The target is the copper chaperone PCu(A)C from Rheinheimera.

Target sequence: MRRFIFITAFVASFQSMATDIEIINATVRQPLPERTVSAGYFSIINTSSQAANLVAASSPWFEKVELHQHSYVDGMMRMEHVDGIVVAPNQTVHLQPGGLHLMLFTPKQPLQLDQRVPIELVFENGQKISVAAVVTKIPKQ

Starting binder sequence: DFEEAIEEIAEEFVEAIKDYSDATKEEMVEFLRKNQGYVKQLVELKEKGEKEAYDMMALFAAEKFLAQQ

A model of the two together, with the target as the first chain:
């Protein structure tokens, strides 16, 4: 006789599936005075045996969020939209100044230091991860 | 003129970061001369009227400048 516990164990097995993706050190820069764009930074840790691909980001606090990378092309520093950020198995990718970043457009409310900005990250396999990114100013020194 | 653009951007950046830094215009000019890839992009974005991209490039340049202080 298969009991209700077996069906509950199946649900518990589903709930015990851990994500192998961890997001740490999430921050959003306060825009420069009189400006409406921000940069977002974090690290993506992939502890699984499969590559992960971050393909989208959003926040209810911004009109739009895009994935971007700096590049140096023909003597210019250019910002380019990227379709995804691949994190190889057992690797960490850093979004950081001068490299990969979120571009956050047009905050729907003023951003104040130490506020926590809700950001949803969407991976190619359909996994979604929500983070709370801390509003920071550009660091001195 | 490119040198004129450097002077104008330096004035803008010193004002934009005054709450974060006591940097002088001269220090900012020196930084921009050493990082002309930012200057070229800022000039292009301004000429095209691409304000959001300009402001984001300005944020990145300011971050690089402050990190080097």
């Amino acid at each position: 006789m298969r009991r209700f516990i077996f069906i509950t164990a199946f649900v518990a097995s589903f709930q015990s599936m851990a994500t192998d993706i961890e997001i740490i050190n999430a921050t959003v820069r306060q825009p420069l005075p009189e400006r409406t764009v921000s940069a977002g930074y974090f690290s993506i840790i992939n502890t699984s045996s499969q590559a992960a691909n971050l393909v989208a980001a959003s926040s209810p606090w911004f009109e739009k969020v895009e994935l971007h990378q700096h590049s140096y092309v023909d003597g210019m520093m250019r910002m380019e939209h990227v379709d995804g950020i691949v994190v190889a198995p057992n690797q960490t990718v850093h979004l950081q100044p001068g490299g990969l970043h979120l571009m956050l457009f047009t905050p729907k409310q003023p951003l104040q230091l130490d506020q926590r900005v809700p950001i949803e990250l969407v991976f190619e396999n359909g996994q979604k991860i929500s983070v709370a990114a801390v509003v920071t100013k550009i660091p001195k020194q | 003129d490119f040198e004129e653009a450097i002077e104008e951007i330096a004035e803008e950046f010193v004002e934009a970061i005054k709450d974060y830094s006591d940097a002088t215009k001269e220090e900012m000019v020196e930084f921009l001369r050493k990082n002309q890839g930012y200057v070229k992009q800022l000039v292009e974005l301004k000429e095209k009227g691409e304000k959001e991209a300009y402001d984001m490039m300005a944020l990145f340049a300011a971050e690089k400048f402050l990190a080097q202080q």

Every structure and binding outcome here is a prediction from a modelled interface, and none has been measured.

## Variant 1: Gly37 to Val

Gly37, in the binder's third helix, makes a backbone-to-backbone hydrogen bond with target Met77. For this binder, replacing it with Val is predicted to hinder binding.

The valine rests against target Met76 and the hydrogen bond is lost, although binder Gln41 picks up one to the Met77 backbone. A side chain here probably hampers the close approach of the two chains. The starting design remains the best design so far.

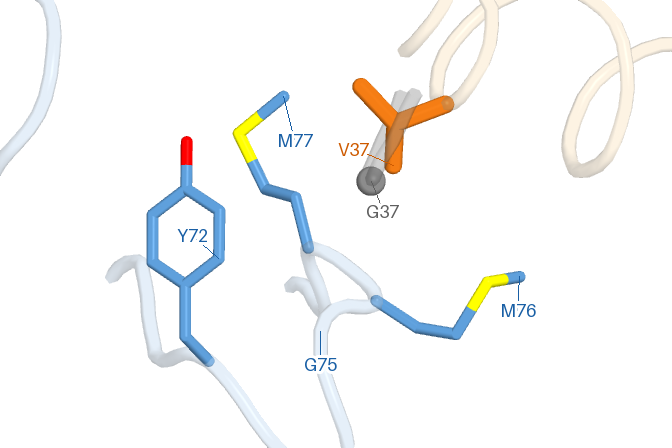
Gly37 to Val near target Tyr72, Met76 and Met77, with the old residue in gray, the new one in orange and target residues in blue. Throughout, dashed lines are the polar contacts of just the one model drawn; a bond that most other predictions lack is treated as absent in the text.

## Variant 2: Phe60 to Tyr

Binder Phe60, on helix 4, lies against target His70, Met79 and His101. Following its replacement with Tyr, the target is expected to be bound less well than by the best design so far.

The ring keeps His70 and Met79 but trades His101 for target Met77 and Gly98, and binder Glu63 loses its hydrogen bond to target Tyr41. The added hydroxyl may be hard to accommodate, and Phe stays.

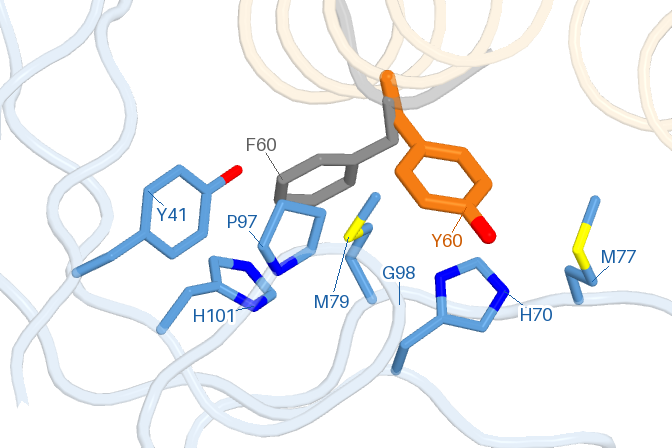
Phe60 to Tyr among target Tyr41, His70, Met77, Met79 and His101.

## Variant 3: Glu52 to Ser

Glu52, on binder helix 4, touches target Val37 and Phe105. If it becomes Ser, the binder is predicted to bind about equally well.

Serine reaches only Phe105, so neither the charge nor the Val37 contact seems to count for much. The replacement is not kept.

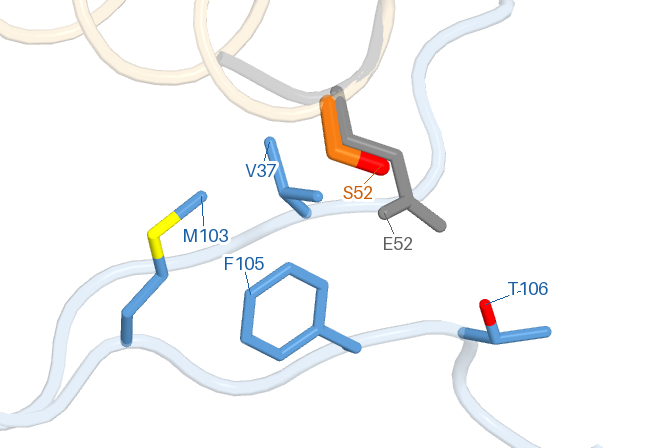
Glu52 to Ser beside target Val37, Met103 and Phe105.

## Variant 4: Phe60 to Met

Here Met replaces the binder ring that meets target His70, Met79 and His101. Modelled binding is on par with that of the best design so far.

Methionine touches target His70 and Met77 and gives up the other two contacts. A long, flexible nonpolar chain can apparently stand in for the ring, but the design keeps Phe.

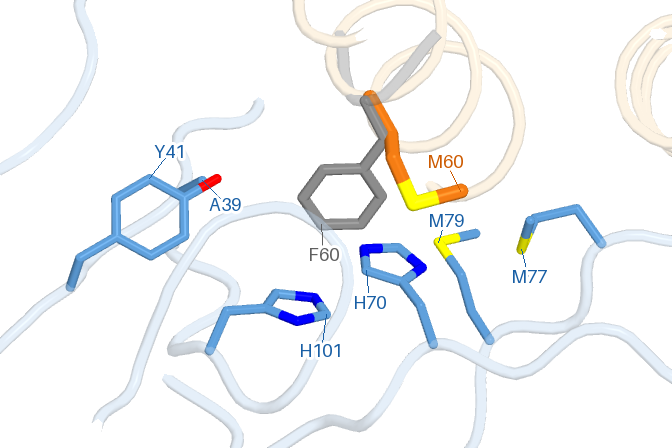
Phe60 to Met with target His70, Met77, Met79 and His101.

## Variant 5: Asp55 to Ile

Binder Asp55, on helix 4, lies against target Arg35 and forms a salt bridge with it. Against the best design so far, the computed outcome of Asp55 to Ile is strongly negative for binding.

The complex cannot be placed reliably, so there are no new contacts to read. Removing the arginine's charge partner is a plausible cause. Asp stays.

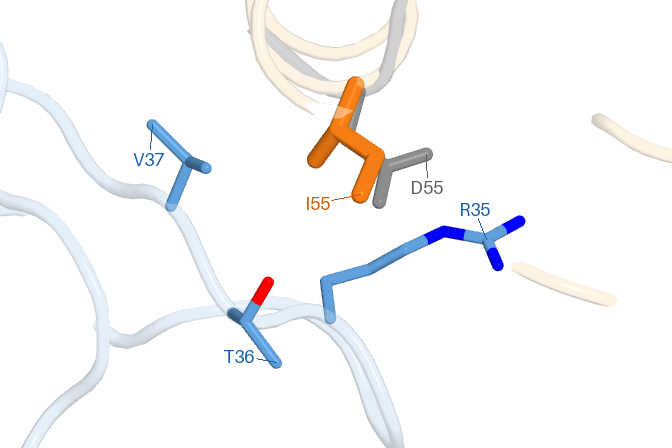
Asp55 to Ile near target Arg35, Thr36 and Val37.

## Variant 6: Phe60 to Val

Val now takes the place of binder Phe60 against target His70, Met79 and His101. For this binder, the replacement is predicted to weaken binding.

Only the His70 contact survives. Since methionine is tolerated without Met79 or His101, the likely trouble is that a short, branched side chain fills too little of the space. Phe is retained.

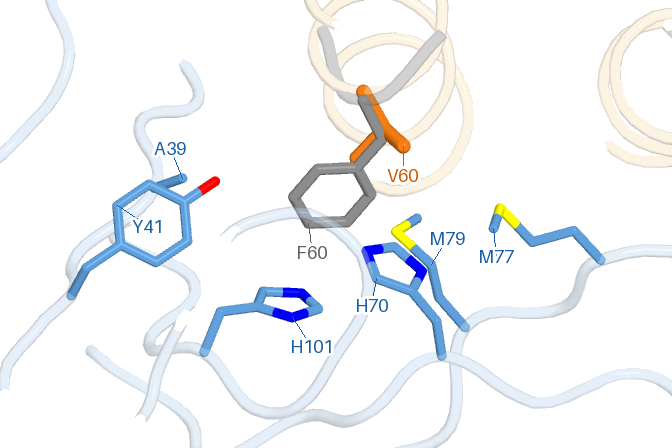
Phe60 to Val facing target His70, Met79 and His101.

## Variant 7: Asp55 to Glu

This replacement lengthens the binder's acidic partner for target Arg35 by one methylene. Following it, the target is expected to be bound more weakly than by the best design so far.

Glutamate still touches Arg35, but it hydrogen-bonds to the backbone of target Thr36 and makes no salt bridge. Binder Met57 also loses contact with target Met79. The placement of the charge seems to matter, and Asp remains.

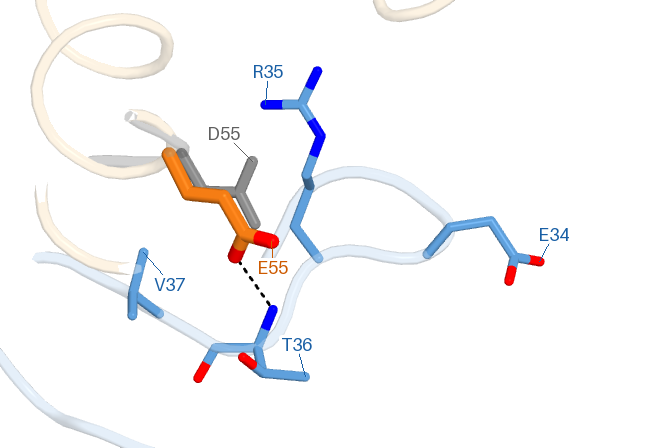
Asp55 to Glu alongside target Glu34, Arg35, Thr36 and Val37.

## Variant 8: Glu12 to Ala

From helix 1, binder Glu12 also forms a salt bridge with target Arg35. If it is cut back to Ala, the binder is predicted to bind worse.

Alanine has no lasting contact with the target. Small gains elsewhere, such as binder Leu59 meeting target Arg29, apparently do not repay the lost ion pair. Glu stays.

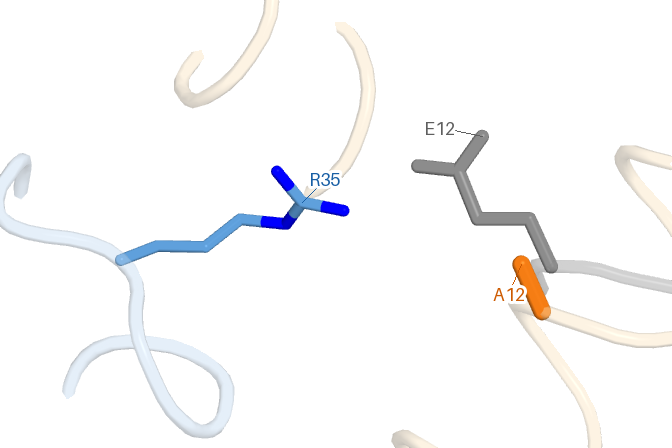
Glu12 to Ala opposite target Arg35.

## Variant 9: Tyr38 to Phe

Binder Tyr38, on helix 3, leans on target Met77, and Phe removes only its hydroxyl. This variant's modelled binding is weaker than that of the best design so far.

The ring still meets Met77, so its own contacts do not explain the result. The effect may be indirect, as binder Met56 and Phe60 lose target Ser38 and His101, respectively. Tyr is kept.

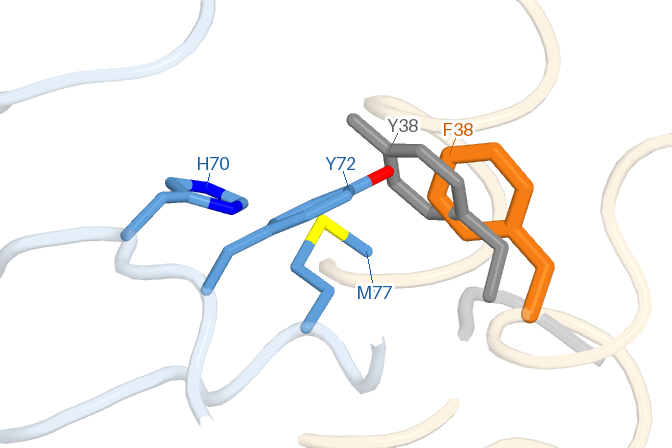
Tyr38 to Phe near target His70, Tyr72 and Met77.

## Variant 10: Tyr20 to Gln

Tyr20 sits in a binder loop against target Lys137. Compared with the best design so far, Tyr20 to Gln is computed to be positive for binding.

Glutamine keeps that contact and hydrogen-bonds to the backbone of target Ile138, while its own backbone bonds to target Lys140. A slimmer, more flexible residue probably lets the loop settle against the target's C-terminal stretch. Gln20 is carried forward.

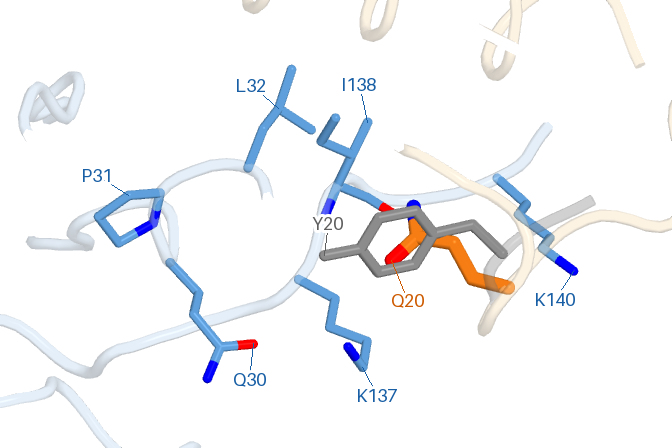
Tyr20 to Gln beside target Lys137, Ile138 and Lys140.

## Variant 11: Gly37 to Val and Lys51 to Asn

In the Gln20 design, binder Gly37 only grazes target Gly75, Met76 and Met77, and Lys51 on binder helix 4 just brushes target Glu34. For this binder, Val37 and Asn51 together are predicted to hinder binding greatly.

Valine presses on Met76 and Met77, asparagine finds no stable partner, and binder Tyr38 loses contact with target His70. Valine is suspect from its earlier showing, but Asn51 and the changed background may add to the loss. Neither replacement is kept.

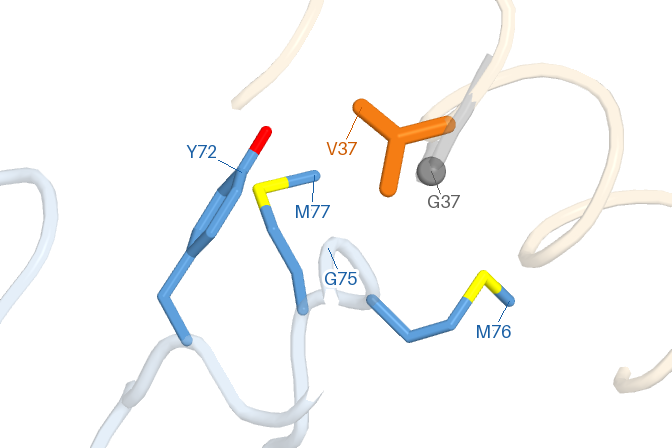
Gly37 to Val with target Tyr72, Gly75, Met76 and Met77.

## Variant 12: Lys34 to Asn and Gln41 to Ala

Binder Lys34, on helix 2, has no persistent target contact, while Gln41 on binder helix 3 rests on target Met77. Following both replacements, the target is expected to be bound better than by the best design so far.

Asn34 likewise makes no lasting contact, and Ala41 still touches Met77. Nearby, binder Tyr38 gains a hydrogen bond to target His70, and binder Met57 reaches target His70 and Arg78. The smaller alanine may let the helices seat more closely, though the two effects cannot be separated. Both replacements are carried forward with Gln20.

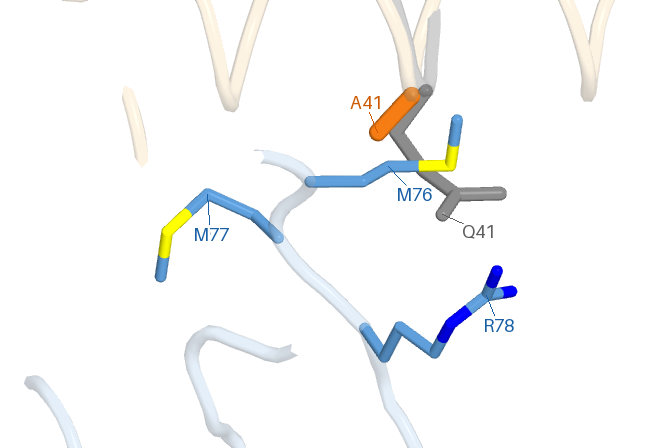
Gln41 to Ala next to target Met76, Met77 and Arg78.

## Variant 13: Gly37 to Trp

In this background, binder Gly37 again shares a backbone hydrogen bond with target Met77. If it becomes Trp, the binder is predicted to bind far worse.

That bond survives, and the indole spreads over target Tyr72, Gly75, Met76 and Met77. However, target His70 loses its hydrogen bond with binder Tyr38 and its contact with binder Met57. The bulk probably buys local contacts at the expense of the surrounding fit. Gly stays.

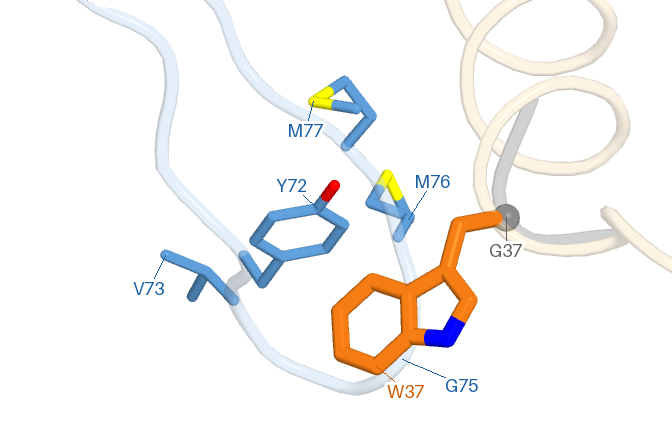
Gly37 to Trp among target Tyr72, Gly75, Met76 and Met77.

## Variant 14: Asp55 to Lys and Phe60 to Tyr

Binder Asp55 lies against target Arg35, and binder Phe60 against target His70, Met79 and His101. With Lys and Tyr in their places, modelled binding is far weaker than that of the best design so far.

Both keep those neighbours, and tyrosine adds a hydrogen bond to His101, but binder Tyr38 loses its bond to His70. Lysine beside arginine suggests charge repulsion, although Tyr60 was unfavorable alone and may share the blame. The pair is dropped.

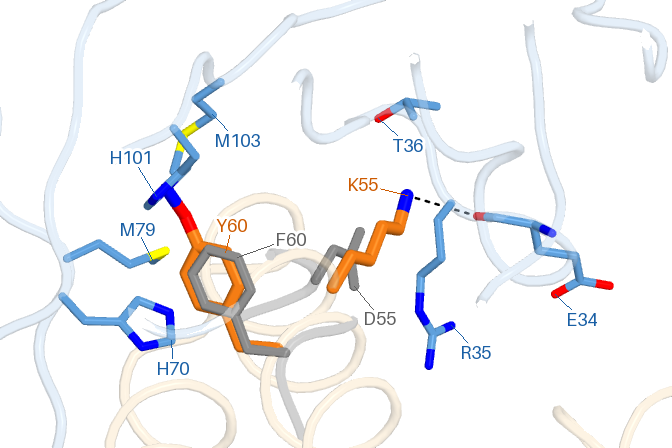
Asp55 to Lys and Phe60 to Tyr with target Arg35, His70, Met79 and His101.

## Variant 15: Gln20 to Met

Binder Gln20 touches target Lys137 and hydrogen-bonds with target Ile138 and Lys140. Against the best design so far, the computed outcome of Gln20 to Met is essentially flat.

Methionine lies along Lys137 and Ile138 and keeps the backbone bond to Lys140. Glutamine's side-chain hydrogen bond thus looks replaceable by packing, provided the residue is flexible. Gln is retained.

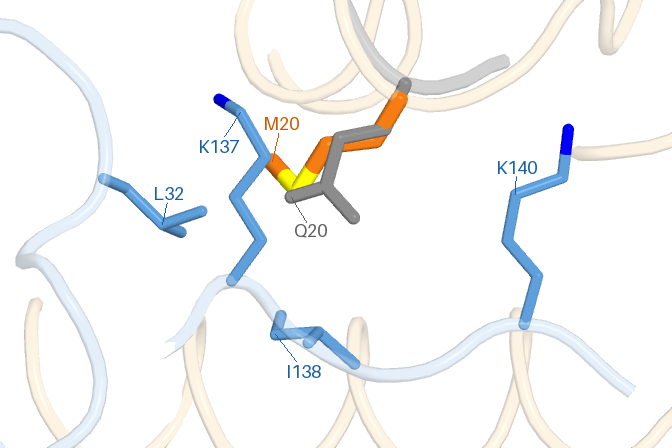
Gln20 to Met beside target Lys137, Ile138 and Lys140.

## Variant 16: Ala67 to Ser

Near the end of binder helix 4, Ala67 makes only glancing contact with target Pro139 and Gln141. For this binder, Ser is predicted to leave binding about unchanged.

Serine just skims Gln141, as suits a peripheral position where a hydroxyl probably has little to do. Ala stays.

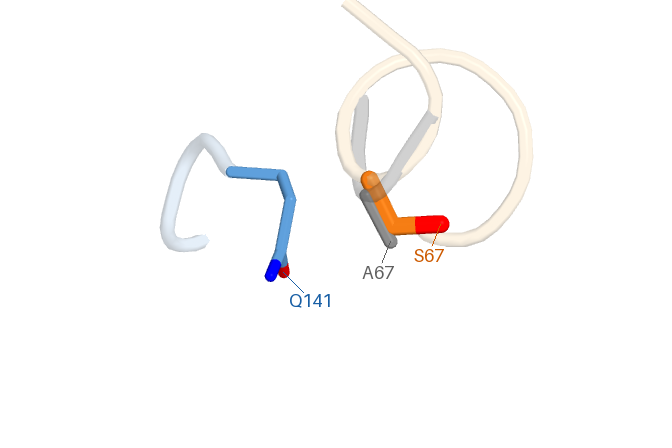
Ala67 to Ser near target Gln141.

## Variant 17: Ala58 to Leu

Binder Ala58, on helix 4, scarcely reaches target Leu32 and Arg35. Following its replacement with Leu, the target is expected to be bound better than by the best design so far.

Leucine settles against Leu32, and farther along the helix binder Leu66 gains a backbone-to-backbone hydrogen bond with target Gln141. The larger side chain likely covers nonpolar surface that alanine leaves open. Leu58 is kept.

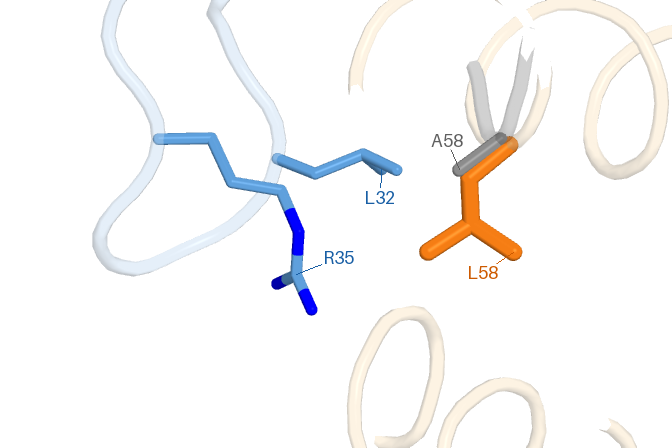
Ala58 to Leu beside target Leu32 and Arg35.

## What the target wants from a binder

The best design overall combines Tyr20 to Gln, Lys34 to Asn, Gln41 to Ala and Ala58 to Leu. It is predicted to bind far better than the start, and its interface is modelled with confidence.

Final binder sequence: DFEEAIEEIAEEFVEAIKDQSDATKEEMVEFLRNNQGYVKALVELKEKGEKEAYDMMLLFAAEKFLAQQ

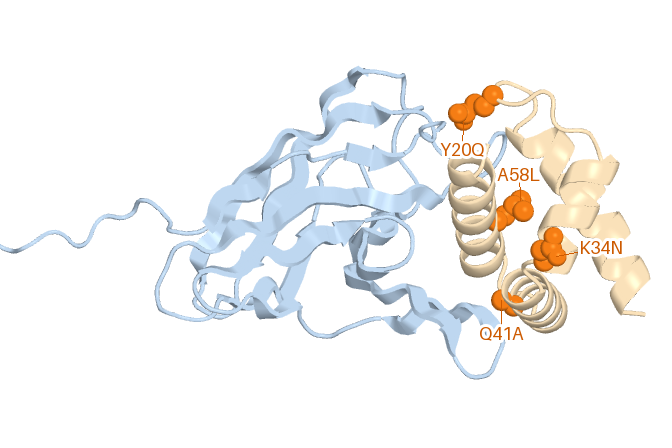
The final complex, with the target in pale blue, the binder in pale orange and side chains that differ from the start as orange spheres.

The predictions favor a nonpolar face on binder helix 4, with Leu58 against target Leu32 and Phe or Met at position 60 against target His70. Binder Met56, Met57, Leu59 and Leu66 extend that face, and binder Glu63 pairs with target Arg29, though none of these was varied. Target Arg35 is best served by two binder acids, Glu12 and the short Asp55.

Along the target segment around Met77, the models prefer a binder with Gly at 37, Tyr at 38, and Ala at 41 together with Asn at 34. Binder position 20 suits a flexible Gln or Met beside target Lys137 to Lys140, while positions 52 and 67 tolerate Ser.

The predictions argue against bulk at binder position 37, Phe at 38, Val or Tyr at 60, and any replacement that removes, displaces or reverses the negative charges facing target Arg35.